Interviewer: How does a minibinder grip a surface that mixes greasy side chains with exposed backbone, whose polar groups need new partners once water is displaced? That is the problem at this site on bacterial tRNA-specific adenosine deaminase.

The target sequence is: MDFTYFMELAFREARKAFEAGEVPVGAVVLDASSHVVGRGYNQVETLSDATAHAEIIALTAAMATLGNKYLNDCTLVVTLEPCPMCAGAIVNAKVGRVVFGAYDPKMGAAGSVLNVTGCRALNHQPEVFGGIMEARAQGLLQDFFAELRRKVR

The starting binder is: DPITVDRLVELVLRGLREFYGAPNVTLEDVRVIFQEALDDPRLERGPFNAREAREVLRRVARGEMTVEEFRRVPSRQVSFFYRRLQERRAR

The two are predicted to dock like this:
């Protein structure tokens, strides 16, 4: 599987968040044949819902598309390291693989601050690959916050 | 059956090429990163993934990690090596 190609798809979702004035996080879920079965971008401000993260939206869509509560053979590709909430959702949905772009030193729960995705006390641990196109993911976040500061002056 | 240093380095190299699209990485690059990580005390104060990765390398160097135990961590090891590779190339 070419993680760079699928990270480009996640960046397309992140761009939608950017254009909507949201922190630009995007996600896709791929099935075992590498078909996109779920997409999501951050909608926290848009929906006034602190849990409306790209990962939650993409996972919900994938479960609906496949008609399954479990995503054992799926890959979640997301532009930013999952927070504790999303990492817990990944474990609950038994996601087979997580691929992320930028590490999150403030909220990252796939190895930076916490290791929820790798917690052996839990009933499932996905494969985890971080840093895919990390510089581009960081740049997109930096561009968003720079634009936000410019609007505030 | 302990995993050897040579086997770990080979698996990491394959993972870097397959998953991170790093065609110019060599076996020697991976061996250097292996040794630098063992010798880097800053990793003991780092994030969880850096501490875990260093402990895996230490156990493999001592012949203390089985192939079965290693199967639980291979993707995070590849990610760790990739991050170290990027740091080296930025210097």

Designer: Every structure and every shift in binding here is a prediction, not a measurement.

Interviewer: The first trial is F48→V. In binder helix 4, F48 rests against target N115 and shares a backbone hydrogen bond with target G111. Does the swap help, hurt, or do neither?

Designer: It is predicted to help, and it is kept. V48 retains that bond and adds another to the backbone of target S112. Binder E52, R72 and R76 gain hydrogen bonds, though binder R83 loses its salt bridge to target E134. The smaller side chain may let the backbones settle closer.

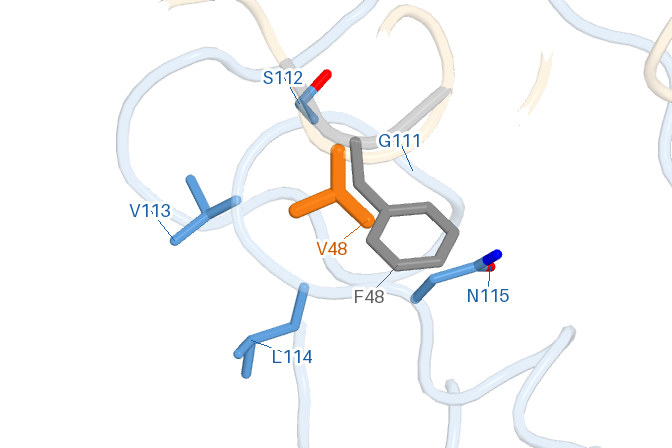
F48→V beside target G111, S112 and N115, with the old side chain gray, the new one orange and target residues blue. In every panel, a dashed line is a polar contact in that particular model; some don't hold up in repeat predictions, and the text doesn't count them.

Interviewer: Binder E18, in helix 1, has no stable target contact. Is E18→R an upgrade over the best design so far?

Designer: No, it is a predicted sideways move, so E18 stays. Arginine finds no partner either, which may be why reversing the charge matters little.

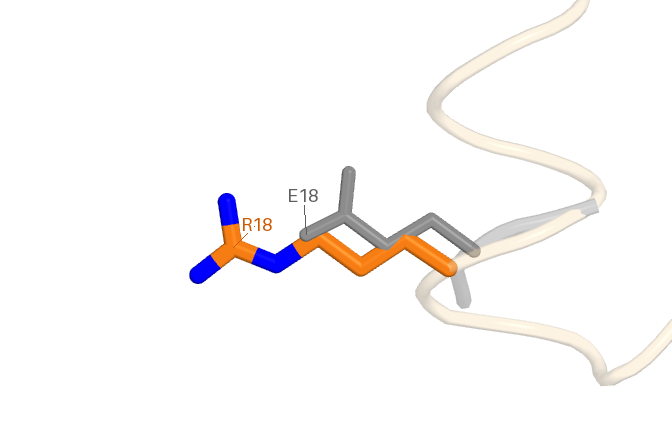
E18→R, with no target residue near enough to show.

Interviewer: Binder F19 nestles against target F3 and F129. Binder Y20 touches target F129, G130 and I132, hydrogen-bonding to the G130 backbone, while V48 holds target G111 and S112. After F19→V + Y20→H + V48→L, how well does it bind?

Designer: Probably far less well, with no reliable bound arrangement predicted. Shrinking both helix 1 aromatics plausibly strips away hydrophobic contact, but the three effects cannot be separated.

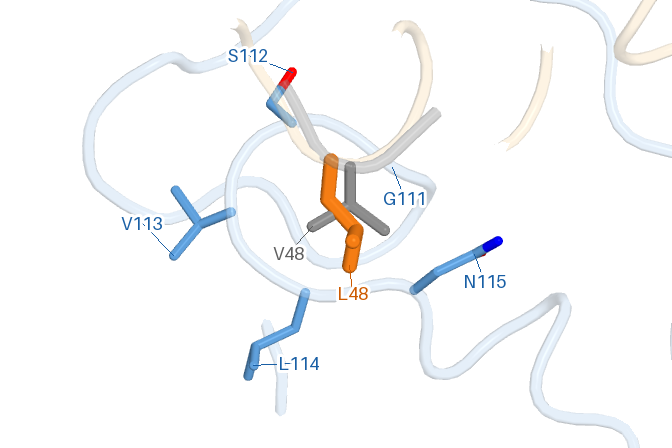
V48→L beside target G111 through N115.

Interviewer: In binder helix 5, R76 bonds to the backbone of target T117 and P126 and leans on V128. Could Y20→L + R76→P, which also removes the tyrosine at target G130, weaken the interaction?

Designer: Yes, a large loss is predicted, and the binder's placement becomes uncertain. Leucine lacks the hydroxyl, and proline can disrupt a helix, so either could be responsible.

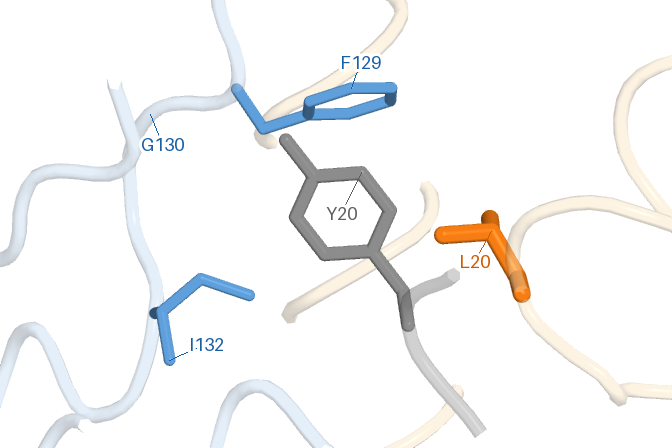
Y20→L laid onto the earlier design's pose, near target F129, G130 and I132.

Interviewer: Along that helix, binder R72 lies against target R120, S79 bonds to the backbone of target V128 and G130, and R83 touches target Y103. How do you rate R72→D + S79→K + R83→M?

Designer: It hurts badly in the prediction, leaving no dependable pose. Lysine may be too long for serine's place against the strand, though the other swaps could contribute.

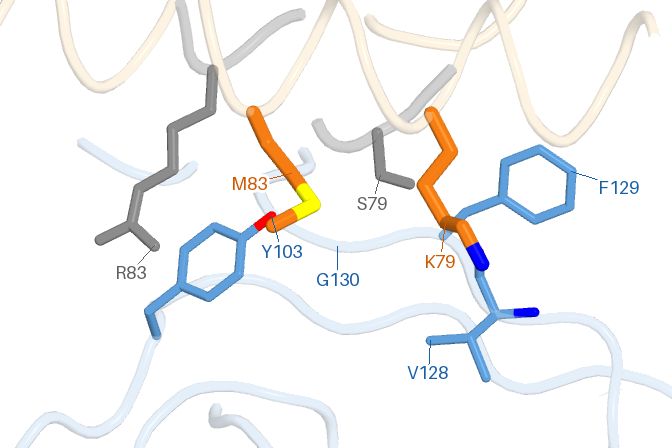
S79→K + R83→M near target Y103, V128 and G130.

Interviewer: Binder S75 sits against target E127 and F129 and bonds to the V128 backbone. Is S75→W an upgrade?

Designer: No, it is a steep predicted downgrade. Tryptophan touches both neighbours and hydrogen-bonds to target E127, but the V128 bond is gone. This spot seems to suit a small hydroxyl that reaches the backbone.

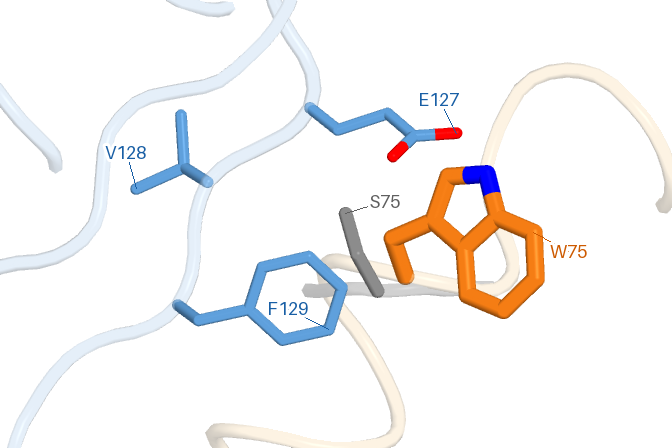
S75→W beside target E127, V128 and F129.

Interviewer: After F19→L alone, replacing the ring against target F3 and F129, how well does the binder hold?

Designer: Much less well, by prediction, and it has no convincing docked position. Leucine is still greasy, so the ring's size and flat shape probably matter.

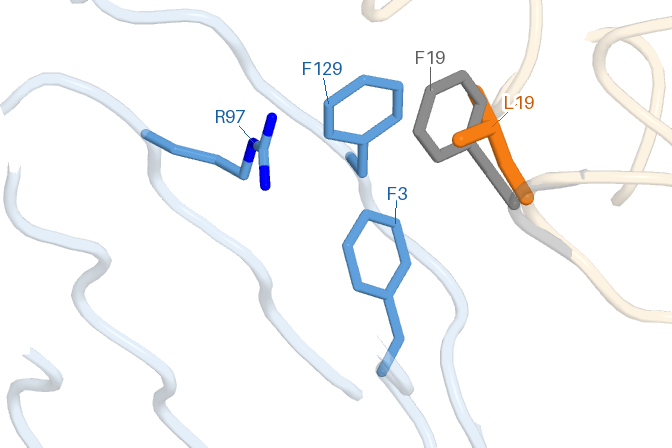
F19→L near target F3, R97 and F129.

Interviewer: Binder R83 rests on target Y103. Could R83→W weaken binding?

Designer: Yes, it is expected to weaken it greatly. Pairing two aromatics sounds attractive, but no trustworthy complex emerges. Perhaps the rigid ring cannot fit where a flexible, charged chain does.

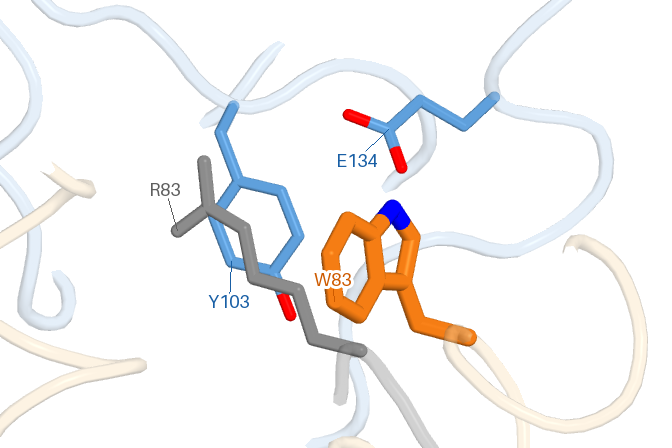
R83→W near target Y103 and E134.

Interviewer: Binder F70, in helix 5, makes no lasting contact with the target. Rate F70→Y: helpful, harmful or neutral?

Designer: Helpful, as modelled, so it joins V48 in the best design so far. Y70 also stays off the target, and binder R72 loses a backbone hydrogen bond to target R120. The contacts do not explain the gain.

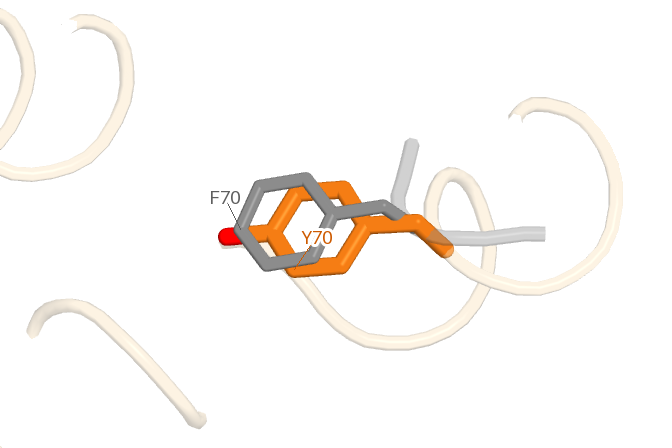
F70→Y, with no target residue in drawing range.

Interviewer: Binder D29, in helix 2, has no regular target partner, while N49 touches target G111 and bonds to it backbone to backbone. Is D29→E + N49→E an upgrade?

Designer: Yes, a predicted upgrade, and both carry forward. E49 keeps the same contacts, E29 gains none, and binder R76 loses its bonds to the backbone of target T117 and P126. Neither the cause nor the responsible swap is clear.

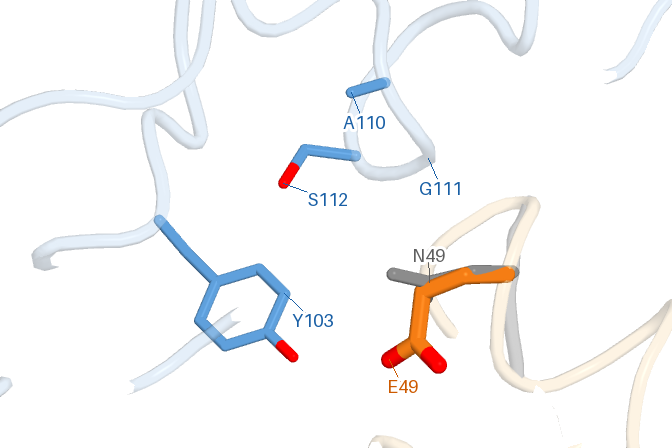
N49→E near target Y103, G111 and S112.

Interviewer: Binder S79 hydrogen-bonds to target V128 and G130. How is binding after S79→V?

Designer: It is computed to be far weaker. Valine touches target F129 but makes neither bond, and binder V48 loses its bond to target S112. Greasy contact apparently cannot replace a hydroxyl that satisfies the target's backbone.

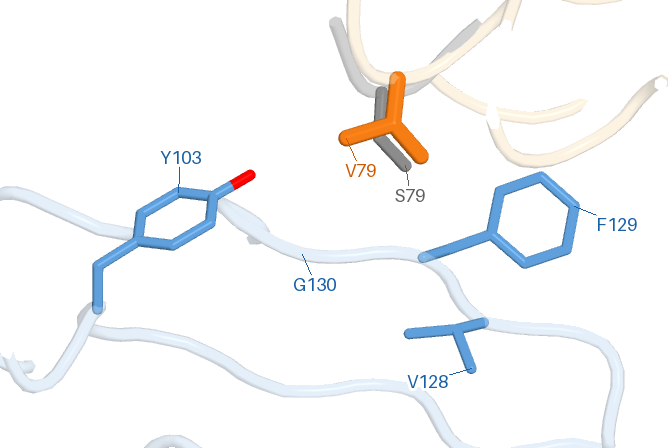
S79→V beside target V128, F129 and G130.

Interviewer: Binder P47, in a loop, touches target S112, and the two serines bond to the strand at target V128 and G130. Could P47→Y + S75→K + S79→L weaken the interaction?

Designer: Yes, the predicted loss is severe, with no clear binding mode. That fits the single serine swaps, although the tyrosine's share is unknown.

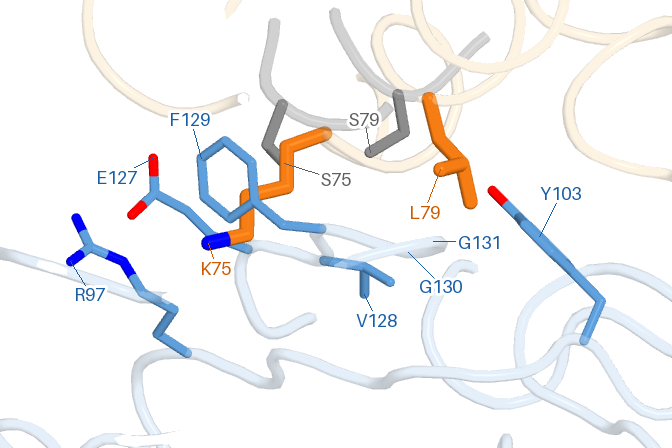
S75→K + S79→L laid onto the earlier design's pose, along target E127 through G131.

Interviewer: Binder F19 meets target F3 and F129, S75 bonds to target V128, and Y82 only grazes target G131. What is your rating of F19→N + S75→N + Y82→I?

Designer: It is predicted to hurt greatly, and the binder cannot be placed with confidence. Losing the F19 ring might be enough, given the leucine result, but nothing here isolates it.

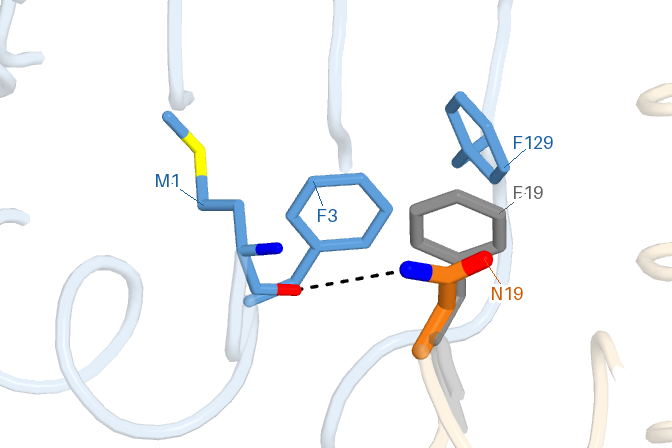
F19→N near target M1, F3 and F129.

Interviewer: Binder loop residues P2 and I3, and A53 in helix 4, all lack persistent target contacts. Does P2→R + I3→V + A53→G improve on the best design so far?

Designer: Yes, it is a computed upgrade, and all three stay. None engages the target, but binder V48 now touches target L114 and binder R76 gains a hydrogen bond to target T117. A subtle repositioning is possible, with no single swap to credit.

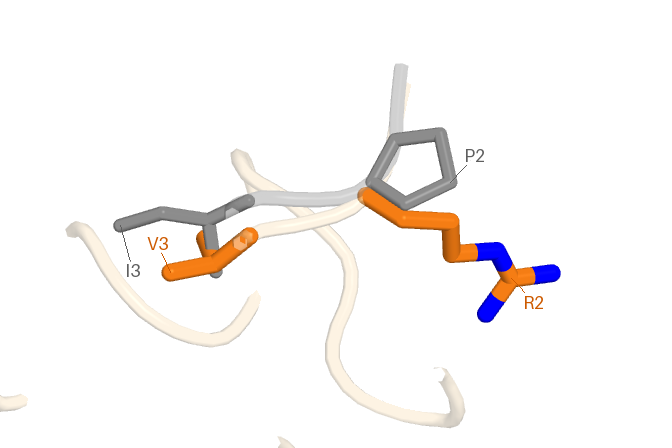
P2→R + I3→V, with no target residue close enough to appear.

Interviewer: So V48 now contacts target G111, S112 and L114, with F19 still against target F3 and F129. After F19→L + V48→S, how well does it bind?

Designer: Far less well, the prediction says. L19 reaches both rings. S48 bonds to target G111 but loses S112 and L114, and binder S79 lets go of target V128. F19→L already fares poorly alone, so the serine's cost is uncertain.

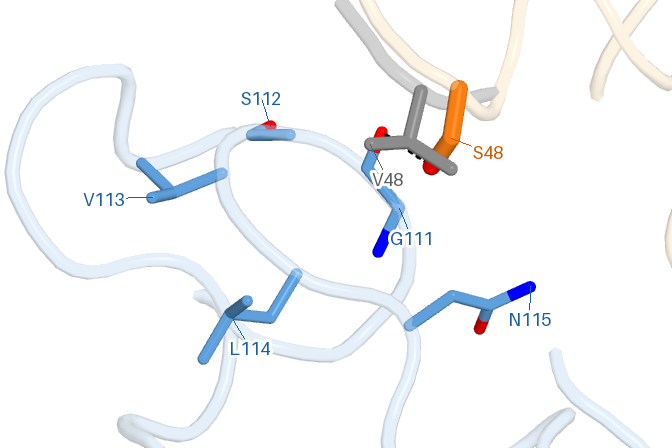
V48→S beside target G111, S112 and L114.

Interviewer: Binder Y20 bonds to target G130, and E49 to target G111. Could Y20→L + E49→Q loosen the grip?

Designer: Yes, sharply, as modelled. Q49 preserves its contacts, while L20 touches target F3, F129 and I132 without the G130 bond. Binder R76 also trades bonds to target N115 and T117 for one to P126. The missing tyrosine is my suspect, though the lost charge could matter too.

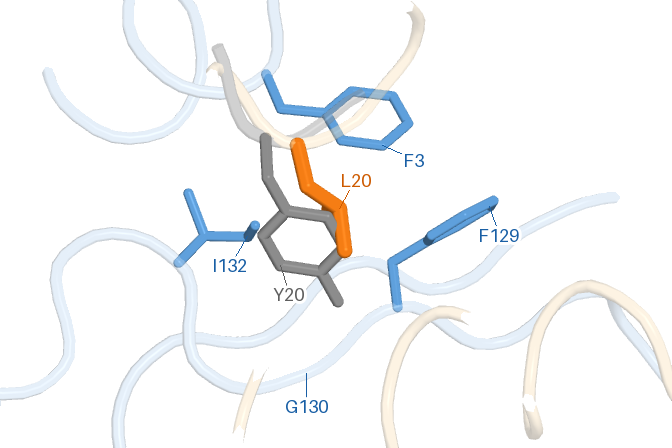
Y20→L among target F3, F129, G130 and I132.

Interviewer: Binder V48 touches target L114, E52 bonds to target N115, and R72 sits beside target R120, another positive charge. Does V48→A + E52→G + R72→E help, hurt or change nothing?

Designer: It hurts predicted binding substantially. E72 forms a salt bridge with target R120, but A48 keeps only its G111 bond and G52 loses N115. Those losses, perhaps with glycine loosening the helix, seem to outweigh any benefit from pairing charges.

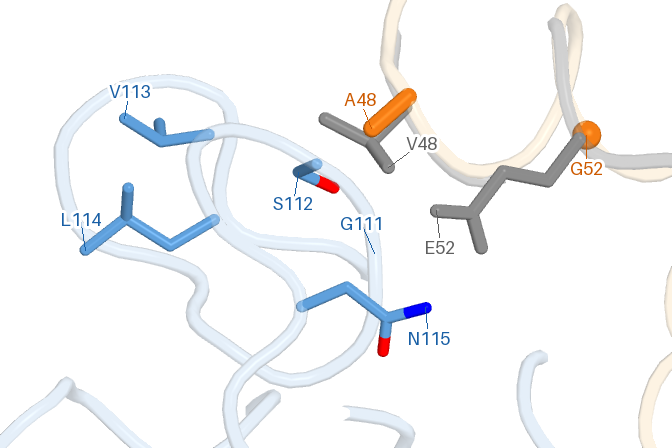
V48→A + E52→G beside target G111 through N115.

Interviewer: Binder E28, in helix 2, has no settled contact, E49 holds target G111, and S75 bonds to target V128. Is E28→D + E49→L + S75→N an upgrade?

Designer: No, a major downgrade is expected. L49 keeps G111 and adds contact with target Y103, but N75 loses the V128 bond, and binder R76 loses target N115, T117 and V128. A larger residue at 75 may displace the helix, although the other swaps cloud that reading.

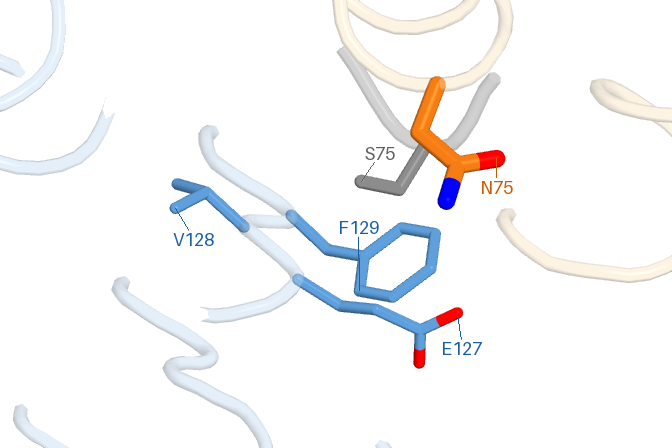
S75→N beside target E127, V128 and F129.

Interviewer: Which design comes out best overall?

Designer: The one carrying P2→R + I3→V + D29→E + F48→V + N49→E + A53→G + F70→Y. It is predicted to bind far better than the start, with a confidently modelled interface.

Its sequence is: DRVTVDRLVELVLRGLREFYGAPNVTLEEVRVIFQEALDDPRLERGPVEAREGREVLRRVARGEMTVEEYRRVPSRQVSFFYRRLQERRAR

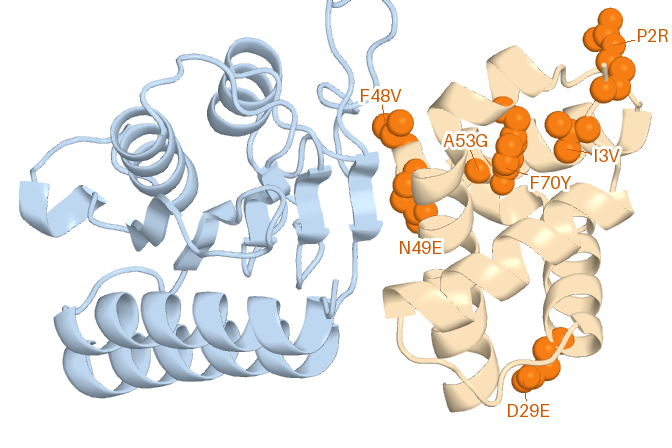
The whole final complex, with the target pale blue, the binder pale orange and side chains that differ from the start as orange spheres.

Interviewer: What does this target want from a binder?

Designer: The predictions favor aromatic rings over its hydrophobic patch: phenylalanine at binder 19 against target F3 and F129, and probably tyrosine at 20, which also bonds to target G130. They favor serines at binder 75 and 79, where small hydroxyls reach the backbone of target V128 and G130.

At the target's G111 loop, they favor backbone pairing through binder 48 and 49, with valine preferred to phenylalanine at 48. Binder E52 and R76 add hydrogen bonds around target N115 and T117, though neither is changed alone, and arginine suits binder 83 better than tryptophan. Some gains come from positions outside the interface.

The predictions argue against trimming the helix 1 aromatics, making either serine bulky or greasy, and giving up bonds to the target's backbone in exchange for a new side-chain contact.